# Substitutions in a minibinder against a DUF1672 domain-containing protein

The binder covered a surface of strands and loops on its target, a DUF1672 domain-containing protein. The strands presented several aromatic and aliphatic side chains, while the loops were rich in acidic ones.

Target sequence: MENDHQGTSSTKKEQEKQYENNFISVQKYTGQGYSLDGGEENDKIAEAHRAEVVKAAEQFFLKKYKTKVKVHNLVGNRDGVTVFVESVGEPHFYTYAVVPIEQDKIVGSETFSQEDQVEGAIRSGIYAMIYANEIHNLDDYLKQITSKYPVVGKTSAAVANVGGNDYSTPYYYITILDTAINVDVVKIYLKHPEWTKDDWQKRLLKATLDPEQVWITIQLYMKESDRKPDRALFNEVVSDVEVMKSLPPGAYSILLHDNRIGKDSATGSKTNSLERGDPDEIIKR

Starting binder, 64 residues: MSLEEEMLKKYGIDPEKFGLYFDSAVGVWKLAMPSRKSFSPENKEMFELLKKANFELRKERRKR

The two are predicted to dock like this:
């Protein structure tokens, strides 16, 4: 039925039109067009009951994770509605939960998240508190490089609306595995949700970290809509990260995309993207 | 077949059934979004197997 494919011959102009229809400038993308399989009807139901959905999500994070959240975006899926949220204050992270919709009714009491999903986001926010000085150095570098060269990151709105999970900025996100630190930081967080950076740094003074289990993914985009990813610029960023001191400990992947991000996927990766990543990640200890 | 696909097969995980995609930057399989029926016993078991598969996959890729 579908499949009138593709293999059909296309002119250069037709290929450019398809590219423009599916992709948008990263500088203009705020999450519009993002969708999940089977979600069209539930998009409508969730929006019609937005206040109830938002309340269910807020209560879920506060009750189960002792975390106040700000709701940014609702995206229907087959089971209900995915609710994208940001923690209020520190630990700072983005995550999501699903509010079920059954027979066109919001089932807020059955709000759920996948195993380790919210816990991973909490870990990444706590990691950023522990390594706040190194995070500051990374942020300063990315500010300098984006001032020096015509490259940008995602908009803050896109990060909030379709950013997924973890500690995230417009330029990078941090994934940290449950065994990366030899202490169960999520269990501690649930007992002490009010701890400050100083509390966390003191508590973990003698803990060990495995930097290969902390994944830091830097994603940059060309600023100008007609530019392919610049190999020389990419190589300079890779070299800078390779030699810099006092960066957050972890395994670094670096990507440079052209200006466009896919609307329905919120991803910039394409065949022309430049990548330095697994198994050749840059390890900072 | 690729090492990445072989690893899922070793653990009995069907990527199309669960909507998995491979994230080459970090060398692991990811779920595109929260799974349909996330609380079913089948999805929970798959998630534990996926964690094991990804852990082994990253080790194998780094051996060269």
């Amino acid at each position: 039925m579908e499949n009138d494919h593709q293999g059909t011959s296309s002119t250069k102009k037709e290929q450019e039109k398809q590219y423009e229809n599916n992709f948008i400038s990263v500088q203009k993308y705020t999450g519009q067009g993002y969708s999940l399989d089977g979600g069209e009807e539930n998009d409508k139901i969730a929006e019609a009951h937005r206040a109830e959905v938002v309340k269910a999500a807020e209560q879920f994070f506060l009750k189960k994770y002792k975390t106040k959240v700000k709701v940014h975006n609702l995206v229907g899926n087959r089971d209900g509605v995915t609710v994208f949220v940001e923690s209020v204050g520190e630990p700072h992270f983005y995550t999501y939960a699903v509010v079920p919709i059954e027979q066109d009714k919001i089932v807020g009491s059955e709000t759920f998240s996948q195993e380790d999903q919210v816990e991973g986001a909490i870990r990444s926010g706590i990691y950023a508190m522990i390594y706040a000085n190194e995070i500051h150095n990374l942020d300063d570098y990315l500010k300098q490089i984006t001032s020096k060269y015509p490259v940008v990151g995602k908009t803050s709105a896109a990060v909030a609306n379709v950013g997924g999970n973890d500690y995230s900025t417009p330029y990078y996100y941090i994934t940290i595995l449950d065994t990366a630190i030899n202490v169960d930081v999520v269990k501690i967080y649930l007992k002490h949700p009010e701890w400050t950076k100083d509390d966390w740094q003191k508590r973990l003074l003698k803990a060990t970290l495995d930097p290969e289990q902390v994944w830091i993914t830097i994603q940059l985009y060309m600023k100008e809509s007609d530019r392919k990813p610049d190999r020389a610029l990419f190589n300079e960023v890779v070299s800078d990260v390779e030699v810099m001191k006092s960066l957050p400990p972890g395994a670094y992947s670096i990507l440079l995309h052209d200006n466009r991000i896919g609307k329905d996927s919120a991803t910039g990766s394409k065949t022309n993207s430049l990548e330095r990543g697994d198994p050749d990640e840059i390890i900072k200890r | 077949m690729s090492l990445e696909e072989e690893m899922l097969k070793k653990y009995g995980i069907d990527p199309e059934k669960f909507g998995l995609y491979f994230d080459s930057a970090v060398g692991v399989w990811k779920l595109a979004m929260p799974s349909r029926k996330s609380f079913s016993p089948e999805n929970k078991e798959m998630f534990e197997l996926l964690k094991k598969a990804n852990f082994e996959l990253r080790k194998e890729r780094r051996k060269r």

All structures and effects on binding were computed rather than measured. Each step altered the best design so far, called the incumbent, and was judged against it.

## Step 1: S35N and R61Y

Together, S35N and R61Y were predicted to weaken binding greatly. Loop residue S35 had only grazed target D79, whereas R61, in the binder's second helix, had formed a salt bridge with target D278, hydrogen-bonded to its backbone and rested against P279. The variant could not be placed reliably, so losing that charge pair was only a plausible cause. The starting design remained the incumbent.

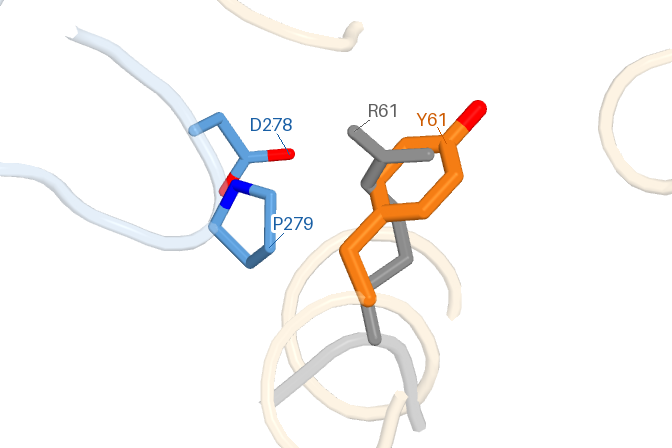
R61Y beside target D278 and P279, with the old side chain gray, the new one orange and target residues blue. In every panel, a dashed line is a polar contact in that particular model; only those that persist from model to model count as bonds in the text.

## Step 2: A25I and R36K

With A25I and R36K, the modelled binder associated more readily than the incumbent. Loop position 25 lost backbone hydrogen bonds to target S253 and E275 but kept its contacts with L255 and the D278 backbone. Binder K36, also in a loop, retained the backbone hydrogen bond to target D79, adding packing against D79 and F112 and a salt bridge to E102. Either the larger hydrophobic group or the new charge pair could have helped. Both substitutions were carried forward.

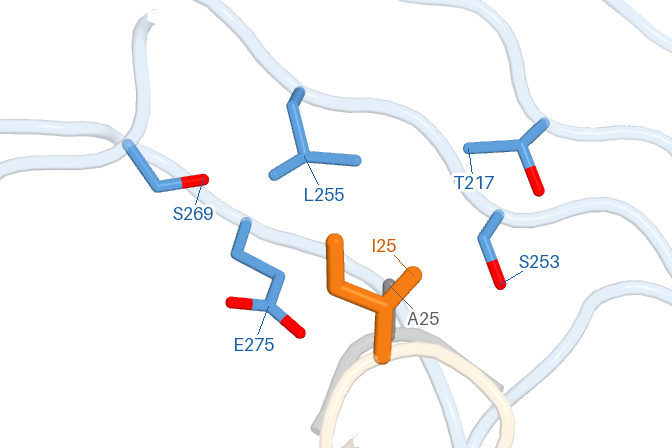
A25I among target T217, S253, L255 and E275.

## Step 3: V26R

The V26R variant was expected to lose affinity. Like valine, arginine in this loop lay against target W215, and it added a hydrogen bond to T217. Accommodating a long, charged chain may have cost more than that bond returned. Valine stayed.

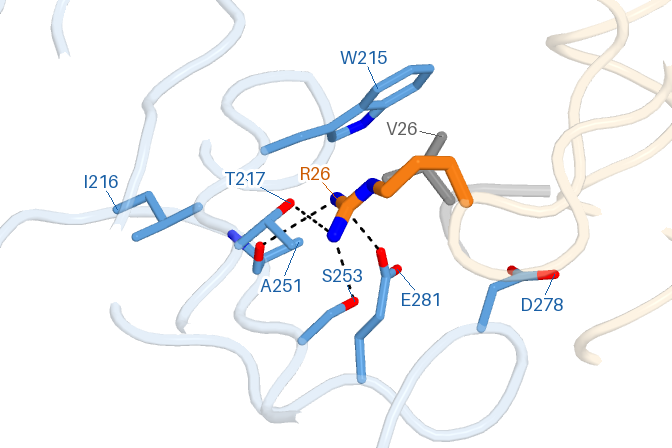
V26R near target W215, T217 and D278.

## Step 4: V26H

V26H strengthened predicted binding. Where valine had touched target W215, histidine nestled against Y173, W215 and T217 and hydrogen-bonded to T217. A compact polar ring probably suited this mixture of aromatic and hydroxyl groups. H26 joined the incumbent.

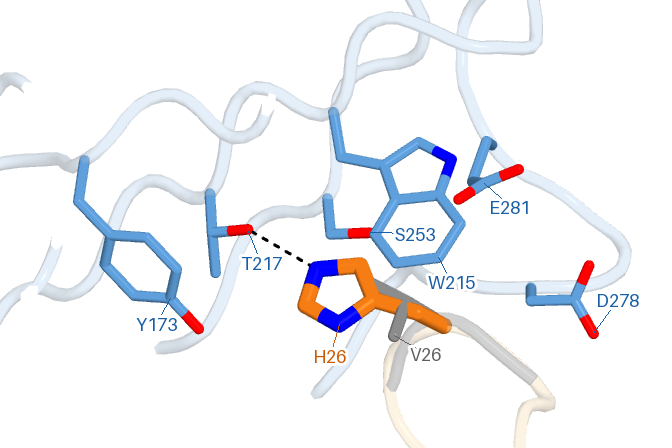
V26H with target Y173, W215 and T217.

## Step 5: L31P

The L31P variant was computed to associate about as readily as the incumbent. Both residues, in the binder's second strand, leaned on target Q114. Proline often disrupts strands because it lacks a backbone amide hydrogen, but here the contact survived. The substitution was not adopted.

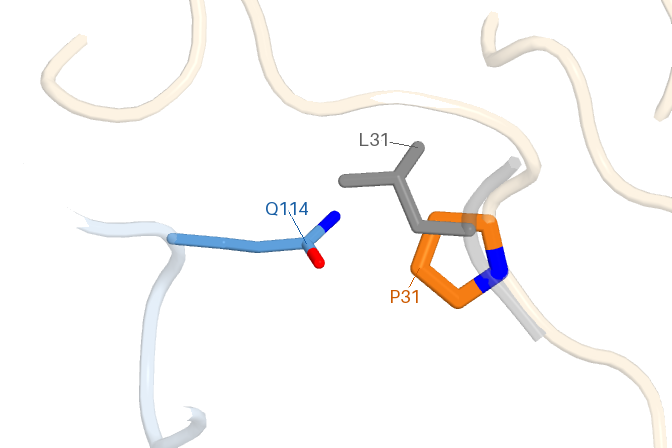
L31P beside target Q114.

## Step 6: I25A and L31Q

The variant combining I25A and L31Q suffered a large predicted loss of affinity. Alanine regained backbone hydrogen bonds to target S253 and E275 but lost contact with L255, while glutamine replaced packing against target Q114 with a hydrogen bond. Elsewhere, binder F39 reached target S113 and Q114, and binder F47 left target E115. Both substitutions traded nonpolar contact for hydrogen bonds, perhaps a poor exchange where water competes for them. Neither was kept.

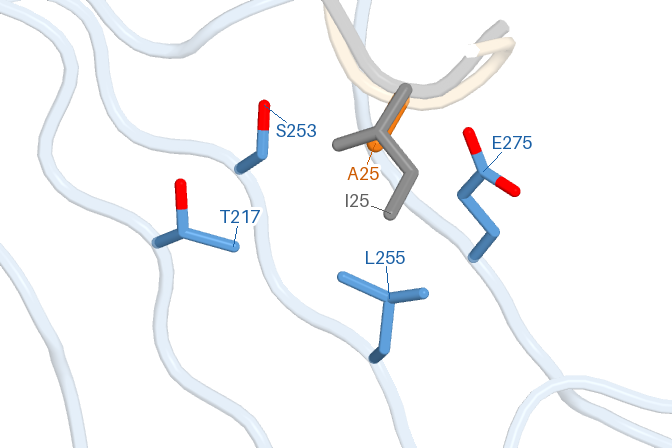
I25A among target S253, L255 and E275.

## Step 7: F39L

F39L was predicted to tighten binding. Phenylalanine and leucine at this loop position both sat against target F112, so the contacts did not explain the gain. L39 was carried forward.

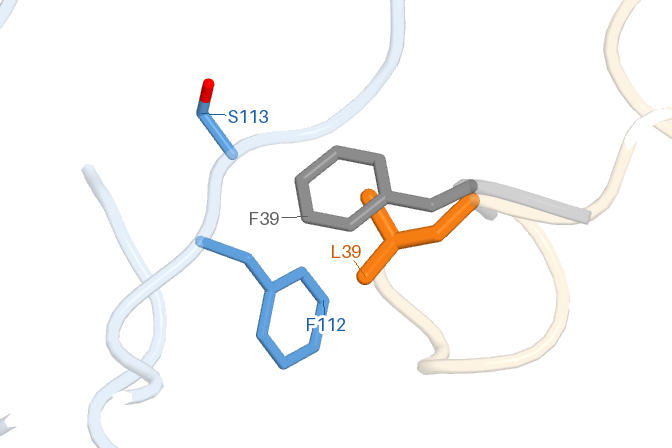
F39L next to target F112 and S113.

## Step 8: K36R

With K36R, modelled association was about as favorable as before. In the incumbent, K36 now touched target P100 and F112, formed salt bridges with E102 and E110, and kept its backbone bond to D79. Arginine preserved all of this and added packing against D79, suggesting that either long, positive side chain served. Lysine stayed.

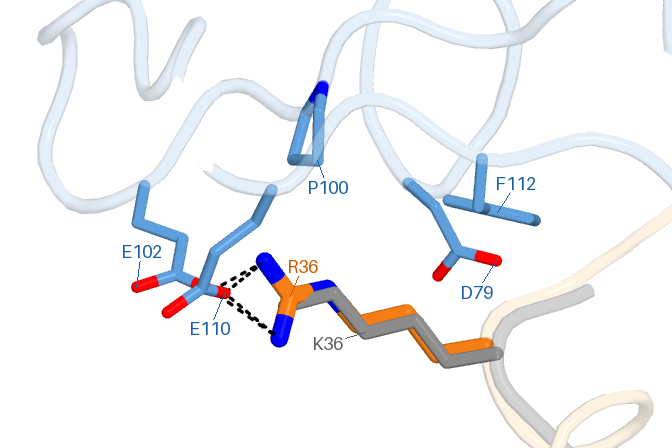
K36R amid target D79, P100, E102, E110 and F112.

## Step 9: A32M and R58F

The A32M and R58F variant was expected to lose much of its affinity. Loop position 32 made no lasting target contact with either side chain. R58, in the second helix, had paired with target D278 and E281, lain against W215 and hydrogen-bonded to the E212 backbone; phenylalanine merely touched E212. Binder R62 switched a salt bridge from target E212 to D278, and binder K36 and F47 lost target P100 and D116, respectively. Removing a charge from this acidic patch seemed the likelier cause, and both substitutions were discarded.

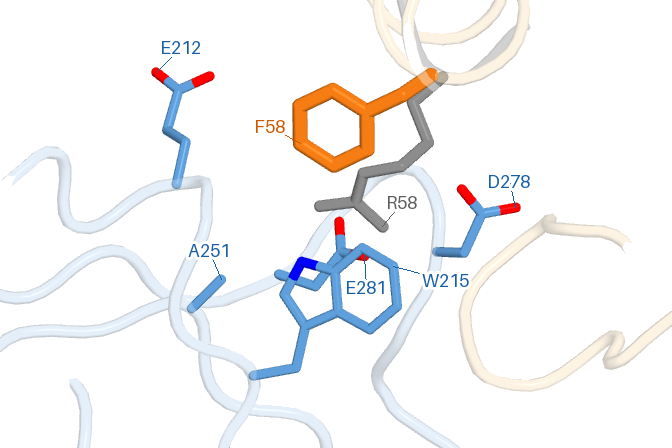
R58F with target E212, W215, D278 and E281.

## Step 10: L31P

Tried on the newer incumbent, L31P left predicted binding essentially unchanged. Proline only brushed target Q114, where leucine had packed, and binder K36 lost target P100 and E110. These contacts apparently mattered little. The incumbent stood.

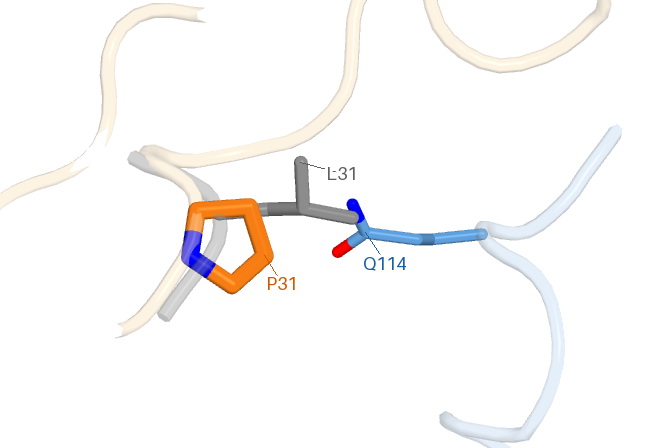
L31P and target Q114.

## Step 11: L31P and N43F

A binder carrying L31P and N43F was predicted to associate more readily. N43, in the second helix, had made no steady target contact, but phenylalanine joined P31 against target Q114. Binder M33 gained target F84, while binder K36 again lost P100 and E110. Since L31P alone had been neutral, the gain pointed to F43, whose ring may have covered the glutamine, though it could have depended on the proline. Both were kept.

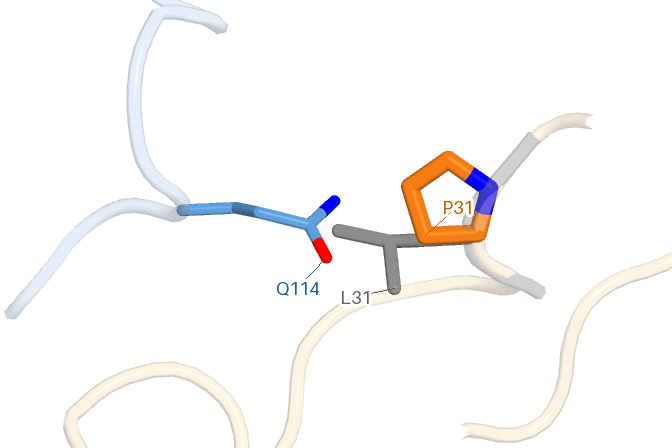
L31P alongside target Q114.

## Step 12: L39R

The L39R variant roughly kept the incumbent's computed affinity. Arginine preserved the packing against target F112 and added a salt bridge to E110, but binder K36 lost its own contact with F112. The changes may have cancelled. Leucine remained.

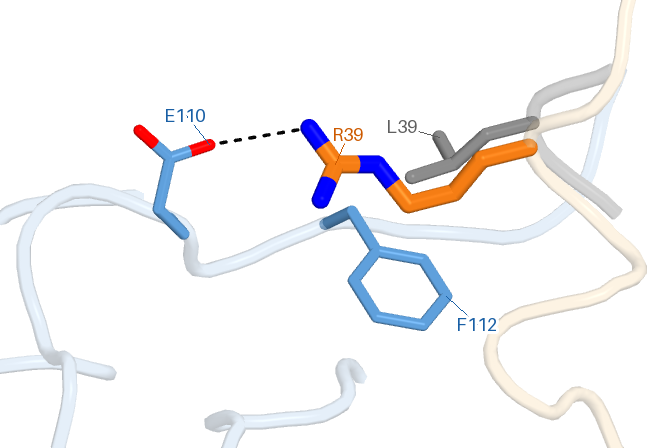
L39R near target E110 and F112.

## Step 13: H26Y and V28K

H26Y with V28K sharply weakened predicted binding. Tyrosine still met target Y173 and W215 and hydrogen-bonded to Y173, but lost T217. Lysine at 28, in the second strand, touched target W215 as valine had. Binder I25 lost its backbone bond to target D278, and binder R58 its links to target E212 and D278. The larger side chains may have displaced their neighbors, though their effects could not be separated. Neither was adopted.

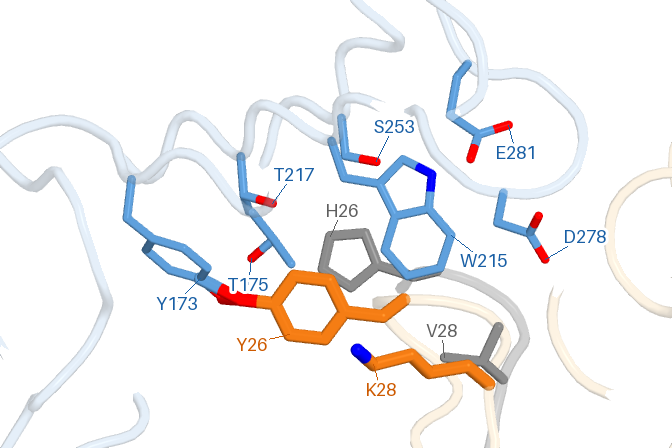
H26Y and V28K among target Y173, W215, T217 and D278.

## Step 14: R62H

The R62H variant was modelled as associating about as readily as the incumbent. Near the end of the second helix, histidine stayed against target P279 and exchanged salt bridges with E212 and E281 for a hydrogen bond to D278. Binder R58 lost its bond to the target E212 backbone. The charge at 62 appeared dispensable, but arginine was retained.

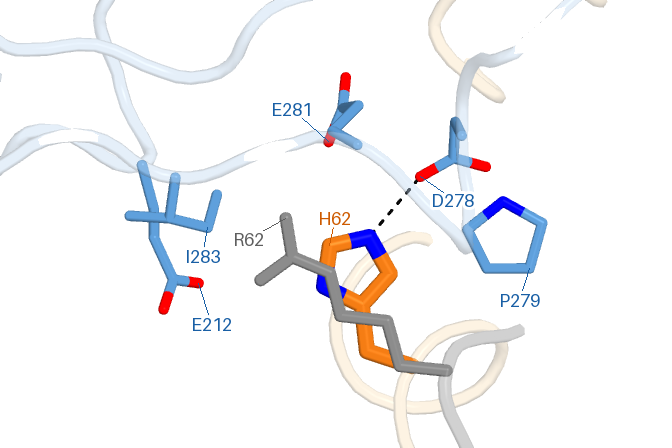
R62H with target E212, D278, P279 and E281.

## Step 15: R58F

R58F alone was expected to lower affinity. Again, packing against target E212 replaced arginine's salt bridges, hydrogen bond and W215 contact. Binder R62 picked up target D278, while binder H26 lost packing against target T217. This isolated the value of R58, probably its ability to meet acidic and aromatic groups at once. The incumbent was unchanged.

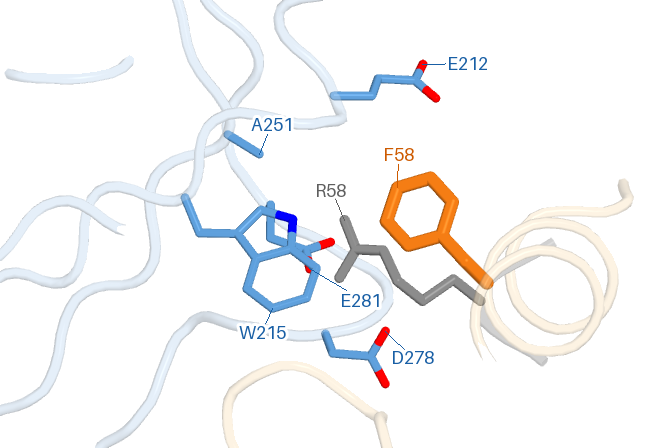
R58F beside target E212, W215, D278 and E281.

## The final design and what the target favored

The best design came from step 11. It carried A25I, V26H, L31P, R36K, F39L and N43F, and was predicted to bind far better than the start, with a confidently modelled interface.

Final sequence: MSLEEEMLKKYGIDPEKFGLYFDSIHGVWKPAMPSKKSLSPEFKEMFELLKKANFELRKERRKR

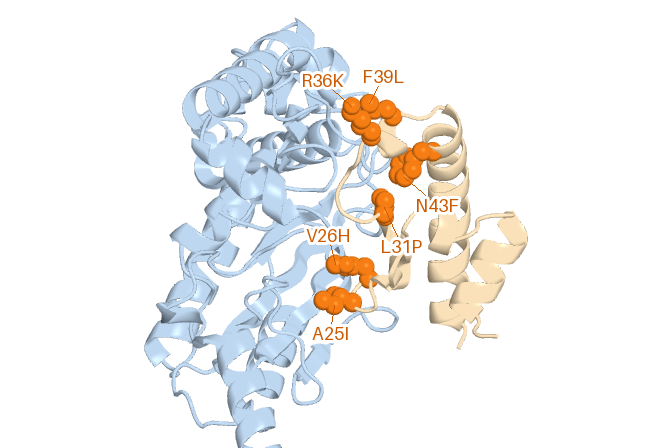
The final complex, with the target pale blue, the binder pale orange and side chains differing from the start as orange spheres.

Around target W215, the predictions favored a compact polar ring, histidine, at binder position 26 and an arginine at 58 reaching target D278 and E281. They also favored hydrophobic side chains: leucine at 39 against target F112, phenylalanine at 43 against target Q114 and, on evidence from paired substitutions, isoleucine at 25 against target L255. Either lysine or arginine suited position 36, while 31 tolerated proline, 39 arginine and 62 histidine.

The predictions disfavored arginine at 26 and phenylalanine at 58, along with the pairs S35N with R61Y, I25A with L31Q, and H26Y with V28K. An added hydrogen bond or salt bridge did not by itself ensure better predicted binding.